The starting design was a 122-residue nanobody set against the ferredoxin component of a bacterial naphthalene 1,2-dioxygenase/salicylate 5-hydroxylase system. Every structure and binding outcome described here was computed, not measured.

Target sequence: MTAPEGYVAVKRYDEIPEGGIVPFEVDDDERILVKLEGKIYALSGICTHEYAELAEGDLEDHVIYCPLHGSGFDLETGRVTALPATQPLPVYDVQVVDGVVYVSREPRQG

Starting nanobody: QVQLQESGGGLVQPGGSLTLSCAASGYSISDYYMGWFRQAPGKENEGVAAISPGGDSTTYADSVKGRFTISRDNAKDTVYLRMNSLKPEDTAIYYCASKDPKRRRSKESQYWGQGTQVTVSS

Predicted structure:
């Protein structure tokens, strides 16, 4: 079975811990997977305010916080919830098929 | 406690200008990131502009870049958003926000104003 059209295989669902933030790359684009309440989210791994790896950040409620200045981004939509970022974080569609997490190559249009 | 009060909203025609103010009370804003969010009818909040504590770094959403200017006067504990070339798409409630950079890891690190309505319509 091949990946869904426009998706890449990233990791097995059961290898991602609840509350975990797992970095990965697609075509040299840094991204993260987040498992929260069993749902997998995929987002850009780089804060839109200044370069910082969001894999080093913190998860509180449904928001990921950047480790550098504390910009907050909603996991579902990527919208900014806390300053100083002003541009949303790119988010990506996710499919879990036969225990494998697939992430779309292109960001969700919004 | 921190309180933020926006003012300066109103009705303006497309192509017009407005300047929003945000007065802080209960603390000095000199150590805080300050910024503006907006919420259009039926939409989620979005970031608009942010300014560093010293005023030396500003950021803008792509949709407002070149048209809006954020500034601050720390002596008056006030932040401004000058909005030029307004479009119907700018219609929203505009909220001032204050972020303590020392409390980076909590939702509680950010305070919100009550909002001021901006309506751009002919």

Residues are numbered sequentially along each chain, without an antibody numbering scheme.

The nanobody sat across the target loop running from R79 to Q87. Its F37 lay along V80 to L83, A97 and K99 met L83, and Y33 and A50 met P84. Its Q110 hydrogen-bonded to the loop's backbone, while E44 formed a salt bridge with R79 at one end and D62 bonded to Q87 at the other. CDR3 also reached the target's L68 to G70 and an acidic patch made of D58, E60 and D61.

Each round applied swaps to the working design, the best one found up to that point. Swaps always refer to nanobody residues.

## Round 1: positions 33, 59 and 106

The swaps were Y33->F + T59->P + S106->G. In CDR1, Y33 rested against the target's H69 and P84. In CDR2, T59 hydrogen-bonded to the P84 backbone, and in CDR3, S106 grazed E60 and Y65.

The computed call was that binding went up, and all three swaps were carried forward. F33 kept the tyrosine's partners, suggesting that the hydroxyl was dispensable. P59 traded the hydrogen bond for contact with T86. G106 made a backbone hydrogen bond to Y65, and the nanobody's R105 gained a salt bridge with E60. Glycine may have let CDR3 settle closer, but no swap could take the credit alone.

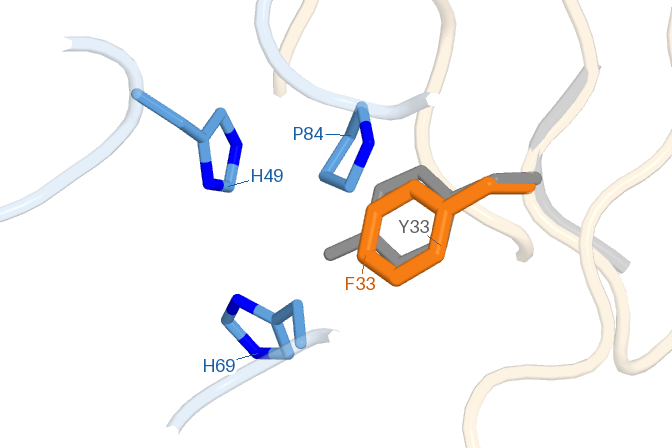
Y33->F beside the target's H49, H69 and P84, with the old side chain in gray, the new one in orange and target residues in blue. Throughout, dashed lines are the polar contacts of just the one model drawn; the discussion ignores those that don't recur across predictions.

## Round 2: positions 35, 99 and 104

Next came G35->R + K99->R + R104->H. G35, in CDR1, only brushed the target's L83. K99 lay against G70 and L83 and bonded to the G70 backbone, while R104 touched P67 and bonded to its backbone.

On assessment, the variant was predicted to underperform the working design by a wide margin, and it was dropped. It could not be placed reliably on the target. A long, charged arginine replacing glycine beside the hydrophobic L83 was a plausible cause, though the swaps were not separated.

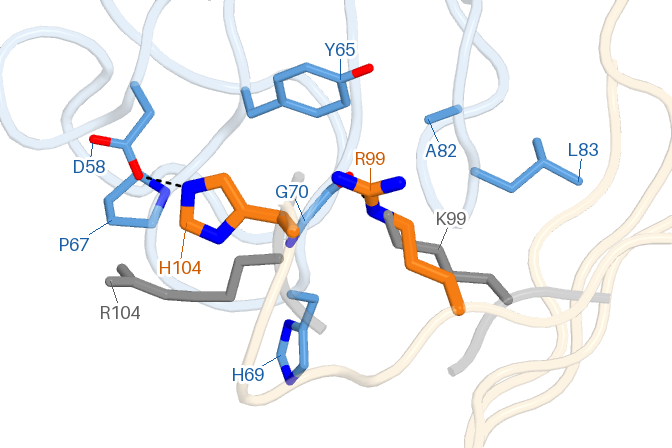
K99->R + R104->H, with target residues including P67, H69, G70 and L83.

## Round 3: positions 33 and 104

This round tried F33->L + R104->N. The F33 ring touched the target's H69 and P84, and R104 still held P67.

By the model's reckoning, the variant was a weaker binder, so it was set aside. L33 reached P84 but not H69, and N104 found no lasting partner. The nanobody's R105 also lost its hold on E60 and Y65, although K99 gained a bond to the L83 backbone. Both replacements may have been too short to span the same gaps.

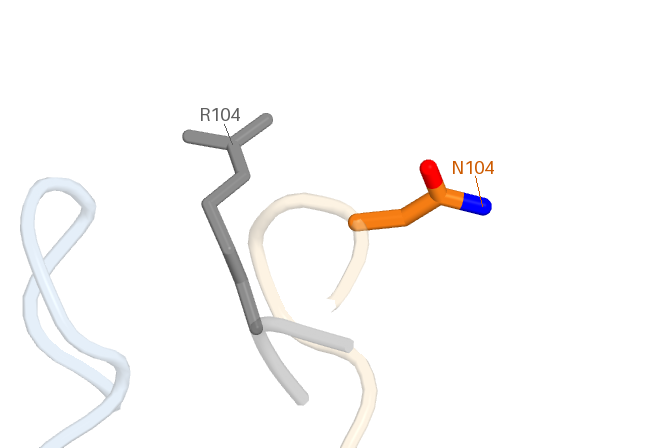
R104->N, with the old binder laid onto the new pose and no target residue near enough to draw.

## Round 4: position 105

The single swap was R105->Y. This CDR3 arginine lay against the target's D58 and Y65 and formed a salt bridge with E60.

With tyrosine, the modelled complex seemed more tightly bound, and the variant became the working design. Y105 kept contact with D58 and Y65, although the salt bridge disappeared and the nanobody's R104 stopped leaning on P67. A broad, rigid ring probably covered these strand residues better than a flexible arginine did. An acidic patch need not favor a positive partner, since exposed salt bridges compete with water.

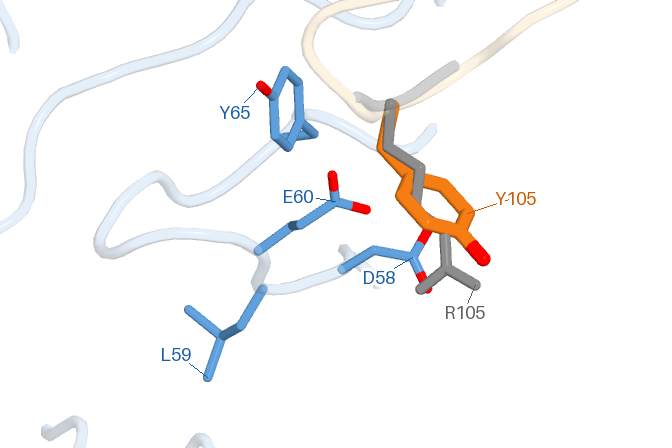
R105->Y next to the target's D58, L59, E60 and Y65.

## Round 5: positions 33 and 106

The pair F33->Q + G106->S replaced the ring touching the target's H69 and P84 and restored serine where glycine now only skimmed E60 and Y65.

Logged against the working design, predicted binding was worse, and neither swap stayed. Q33 touched only P84, S106 remained a marginal contact, and the nanobody's K107 gained a salt bridge with D61. Like leucine, glutamine lost H69, which suggested that an aromatic ring suited position 33, though serine may have shared the blame.

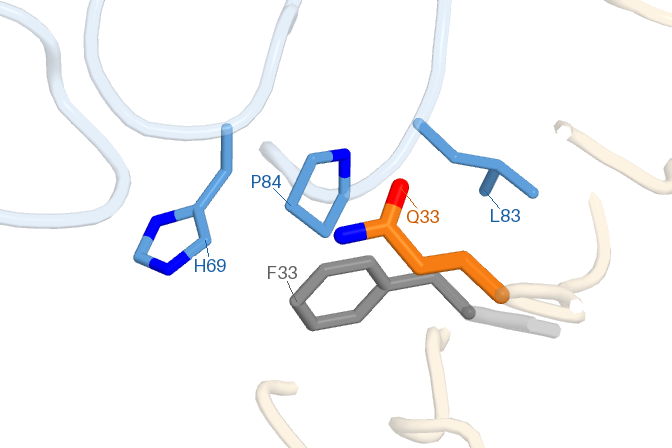
F33->Q near the target's H69, L83 and P84.

## Round 6: positions 50, 99 and 104

The swaps were A50->I + K99->S + R104->M. A50, in CDR2, sat against the target's P84. K99 spanned G70 and L83, and R104 bonded to the P67 backbone.

Here the call was a steep fall in predicted binding, and the variant was discarded. No dependable binding arrangement emerged. Isoleucine may have crowded P84, serine lacked lysine's reach, and methionine could not donate arginine's hydrogen bond. Any of these could have contributed.

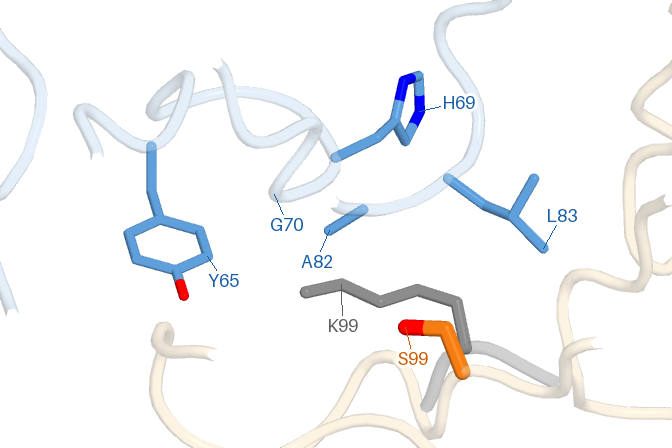
K99->S laid onto the earlier design's pose, near the target's H69, G70 and L83.

## Round 7: positions 57 and 97

This round combined S57->M + A97->I. S57, in CDR2, lightly touched the target's H49, while A97, at the base of CDR3, rested on L83.

The assessment had the variant underperforming the working design in predicted binding, so it was not kept. M57 made no consistent contact. I97 still met L83, but K99 lost its contact there, while the nanobody's A50 picked up L83 and its N45 backbone bonded to R79. The extra bulk may have shifted how L83 was seated without improving the fit.

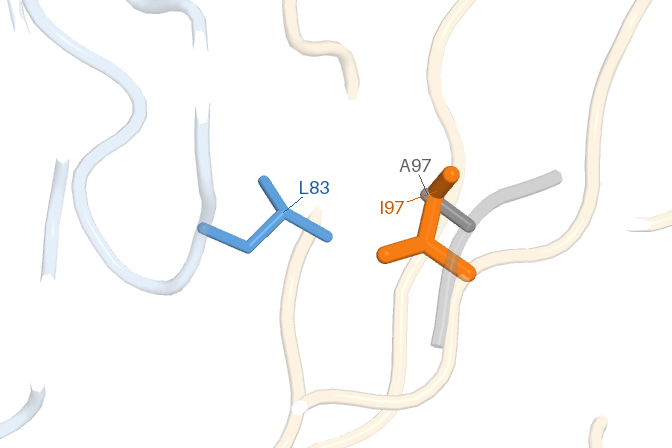
A97->I beside the target's L83.

## Round 8: positions 35 and 50

The swaps G35->F + A50->Q enlarged two small residues, one at the edge of the target's L83 and the other against P84.

The model reckoned this a far weaker binder, and it was rejected. Its position on the target was left uncertain. The two small residues probably left room for L83 and P84, and larger ones may have filled that space.

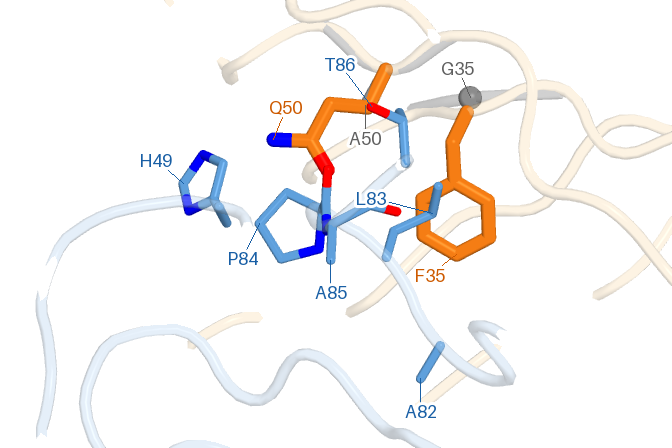
A50->Q + G35->F laid onto the earlier design's pose, with target residues including L83, P84 and A85.

## Round 9: position 35

G35->F was then tried alone, at the glycine that just reached the target's L83.

The predicted complex seemed far more loosely bound, and glycine stayed. Again there was no trustworthy placement. Phenylalanine was thus enough to do the damage without any change at position 50. Together with the arginine variant, this pointed to a lack of space, since even a hydrophobic side chain did not suit this spot beside a leucine.

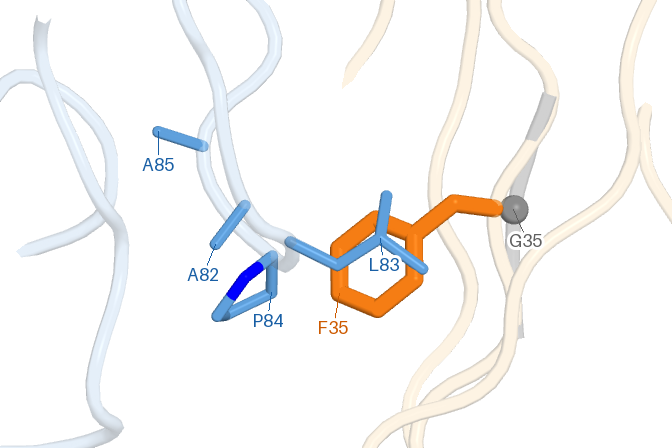
G35->F laid onto the earlier design's pose, near the target's A82, L83, P84 and A85.

## Round 10: positions 99 and 103

The swaps were K99->R + R103->I, both in CDR3. K99 touched the target's G70 and L83 and bonded to the G70 backbone, whereas R103 had no regular partner on the target.

The comparison came out better for predicted binding, and both swaps joined the working design. R99 still lay against G70 and L83 but now bonded to the backbones of H69 and L83. I103 stayed clear of the target, and the nanobody's R104 lost its bond to P67. Arginine's branched tip, bridging two target loops, was the likelier source of the gain, though an indirect effect of I103 remained possible. In hindsight, the trouble in round 2 probably came from the accompanying swaps.

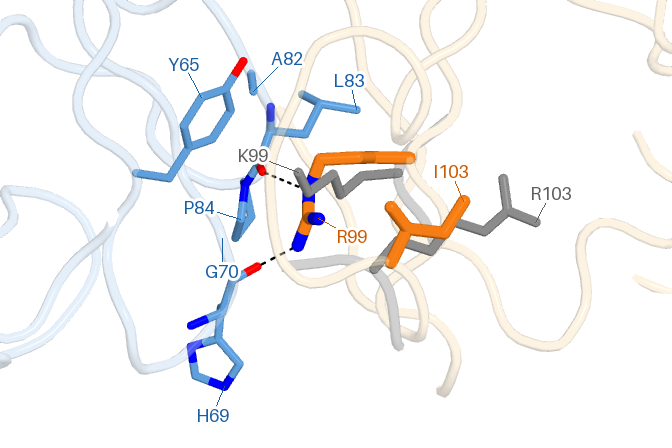
K99->R + R103->I, with target residues including H69, G70, L83 and P84.

## Round 11: positions 34, 97 and 99

Next was M34->L + A97->L + R99->Y. M34, in CDR1, had only glancing contact with the target's L83. A97 sat against it, and R99 linked its backbone to that of H69.

The computed call was that binding went sharply down, and the swaps were abandoned. The model could not settle on a convincing complex. Tyrosine was unlikely to reproduce arginine's bridging bonds, and leucine at 97 may have crowded L83. The part played by L34 was unclear.

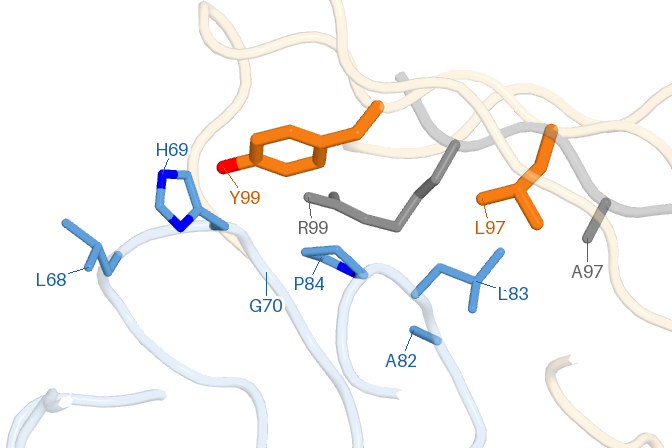
R99->Y + A97->L, with target residues including H69, G70 and L83.

## Round 12: position 106

G106->A added just a methyl group to a residue that skimmed the target's E60 and Y65.

Once assessed, the variant was predicted to fall far short of the working design, and glycine was retained. A106 brushed only E60. Its nanobody neighbors both lost E60: Y105 no longer touched it, and K107 lost its backbone hydrogen bond. Glycine may have allowed a favorable bend in CDR3. Yet the serine variant in round 5 had suffered less, so side-chain size alone did not explain the drop.

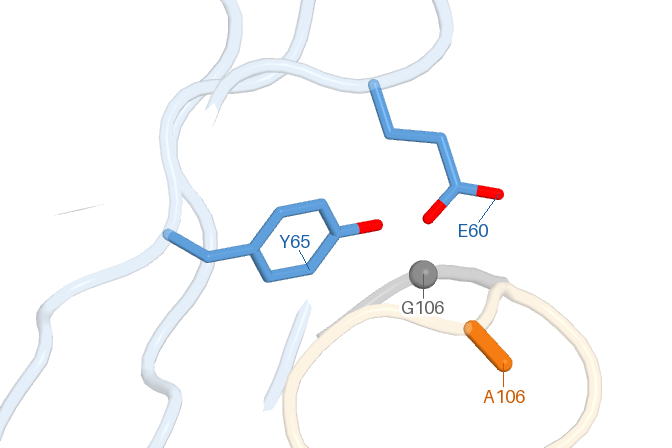
G106->A beside the target's E60 and Y65.

## Round 13: positions 57 and 105

This round paired S57->K + Y105->G. S57 was at the fringe of the target's H49, and Y105 by now covered D58, E60 and Y65.

By the model's estimate this was a much weaker binder, and it went no further. K57 formed a salt bridge with the target's E50, but G105 hardly reached E60 and Y65, and the nanobody's K107 lost its backbone bond to E60. A peripheral charge pair apparently could not make up for losing the ring.

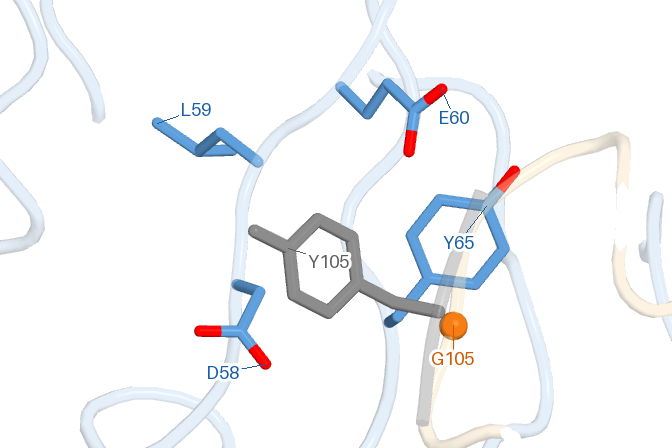
Y105->G next to the target's D58, L59, E60 and Y65.

## Round 14: positions 99, 105 and 110

The swaps were R99->T + Y105->M + Q110->S. R99 bridged the target's H69 and L83, and Y105 covered the patch around Y65. Q110, also in CDR3, touched A82 and bonded to the backbones of T81 and L83.

The modelled complex appeared much more loosely bound, and the working design stood. No credible docking was found. Threonine and serine were probably too short to reach the target backbone, and methionine lacked a flat ring, but their separate costs were unknown.

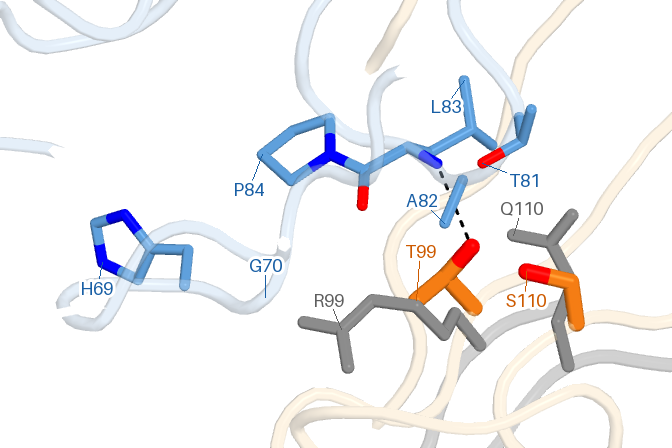
R99->T + Q110->S, with target residues including H69, T81, A82 and L83.

## Round 15: positions 35, 99 and 105

G35->M + R99->L + Y105->V altered the glycine near the target's L83, the arginine bonded to H69 and L83, and the ring over D58, E60 and Y65.

Set against the working design, predicted binding was far worse, and the variant was dropped. It had no well-defined placement. Like the other replacements for G35, methionine may not have fitted. Leucine could not donate side-chain hydrogen bonds, and valine offered less surface than tyrosine.

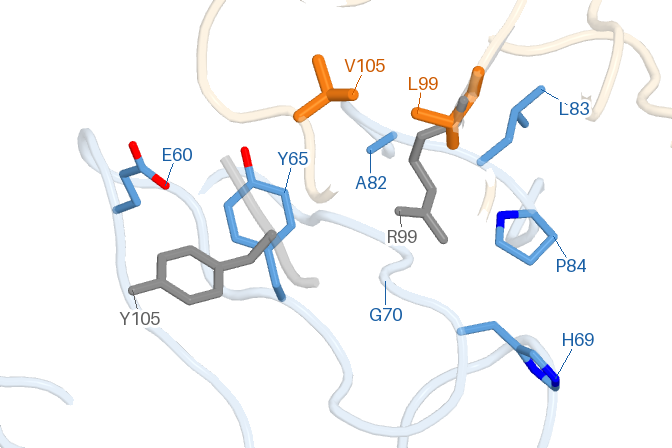
R99->L + Y105->V, with target residues including E60, Y65, H69 and L83.

## Round 16: positions 59 and 99

The swaps were P59->T + R99->S. P59 rested against the target's T86, while R99 touched G70 and L83 and bonded to the H69 and L83 backbones.

The call was a large drop in predicted binding, and neither swap was kept. T59 only grazed H49, P84 and T86, and S99 retained just its contact with L83. The nanobody's F33 gained H49, but Q110 lost its bond to T81. Losing arginine's bridge was the likelier cause, though the return to threonine was not tested alone.

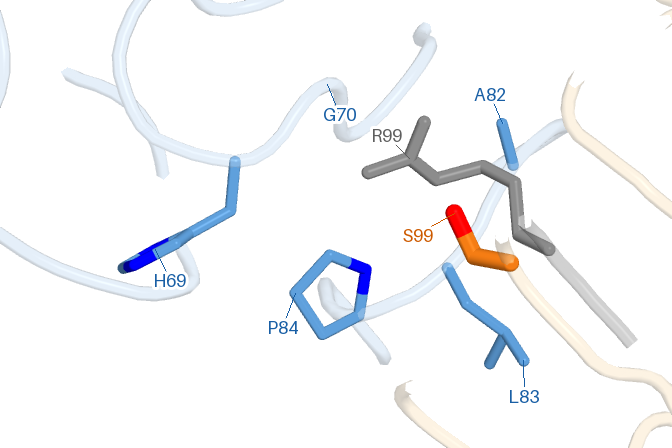
R99->S near the target's H69, G70, A82, L83 and P84.

## The resulting design

The best design overall came from round 10 and carried Y33->F + T59->P + K99->R + R103->I + R105->Y + S106->G. It was predicted to bind far better than the start, with a confidently modelled interface.

Final nanobody: QVQLQESGGGLVQPGGSLTLSCAASGYSISDYFMGWFRQAPGKENEGVAAISPGGDSTPYADSVKGRFTISRDNAKDTVYLRMNSLKPEDTAIYYCASRDPKIRYGKESQYWGQGTQVTVSS

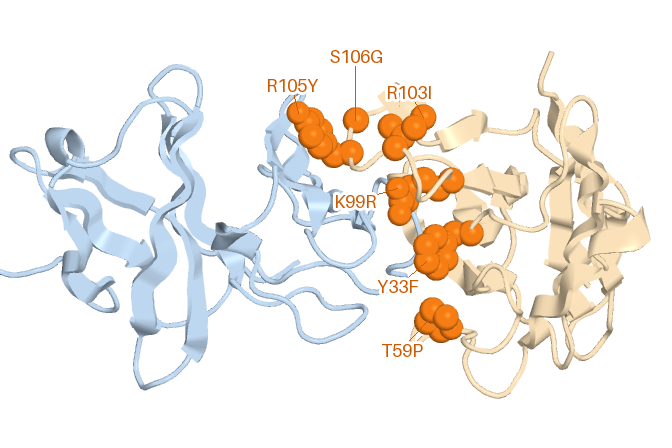
The whole final complex, with the target in pale blue, the nanobody in pale orange and side chains that differ from the start as orange spheres.

## What this target wants

The predictions favored a close fit around the target's L83 and P84. That meant small binder residues at 35, 50 and 97, with glycine at 35 the best supported, and an aromatic F33 reaching across to H69. They also favored long hydrogen-bond donors aimed at the target's backbone, with R99 bridging H69 and L83 and Q110 holding T81 and L83. Over the target's D58, E60 and Y65, they preferred tyrosine at 105 followed by glycine at 106.

The binder's F37, E44, Y60 and D62 supported the interface along R79 to Q87 but were never varied. P59 and I103 arrived with other swaps, so their own value remained uncertain.

The predictions argued against adding bulk around L83 and P84, putting short or uncharged residues at 99, removing the rings at 33 and 105, or giving up a well-fitted contact for a salt bridge at the rim.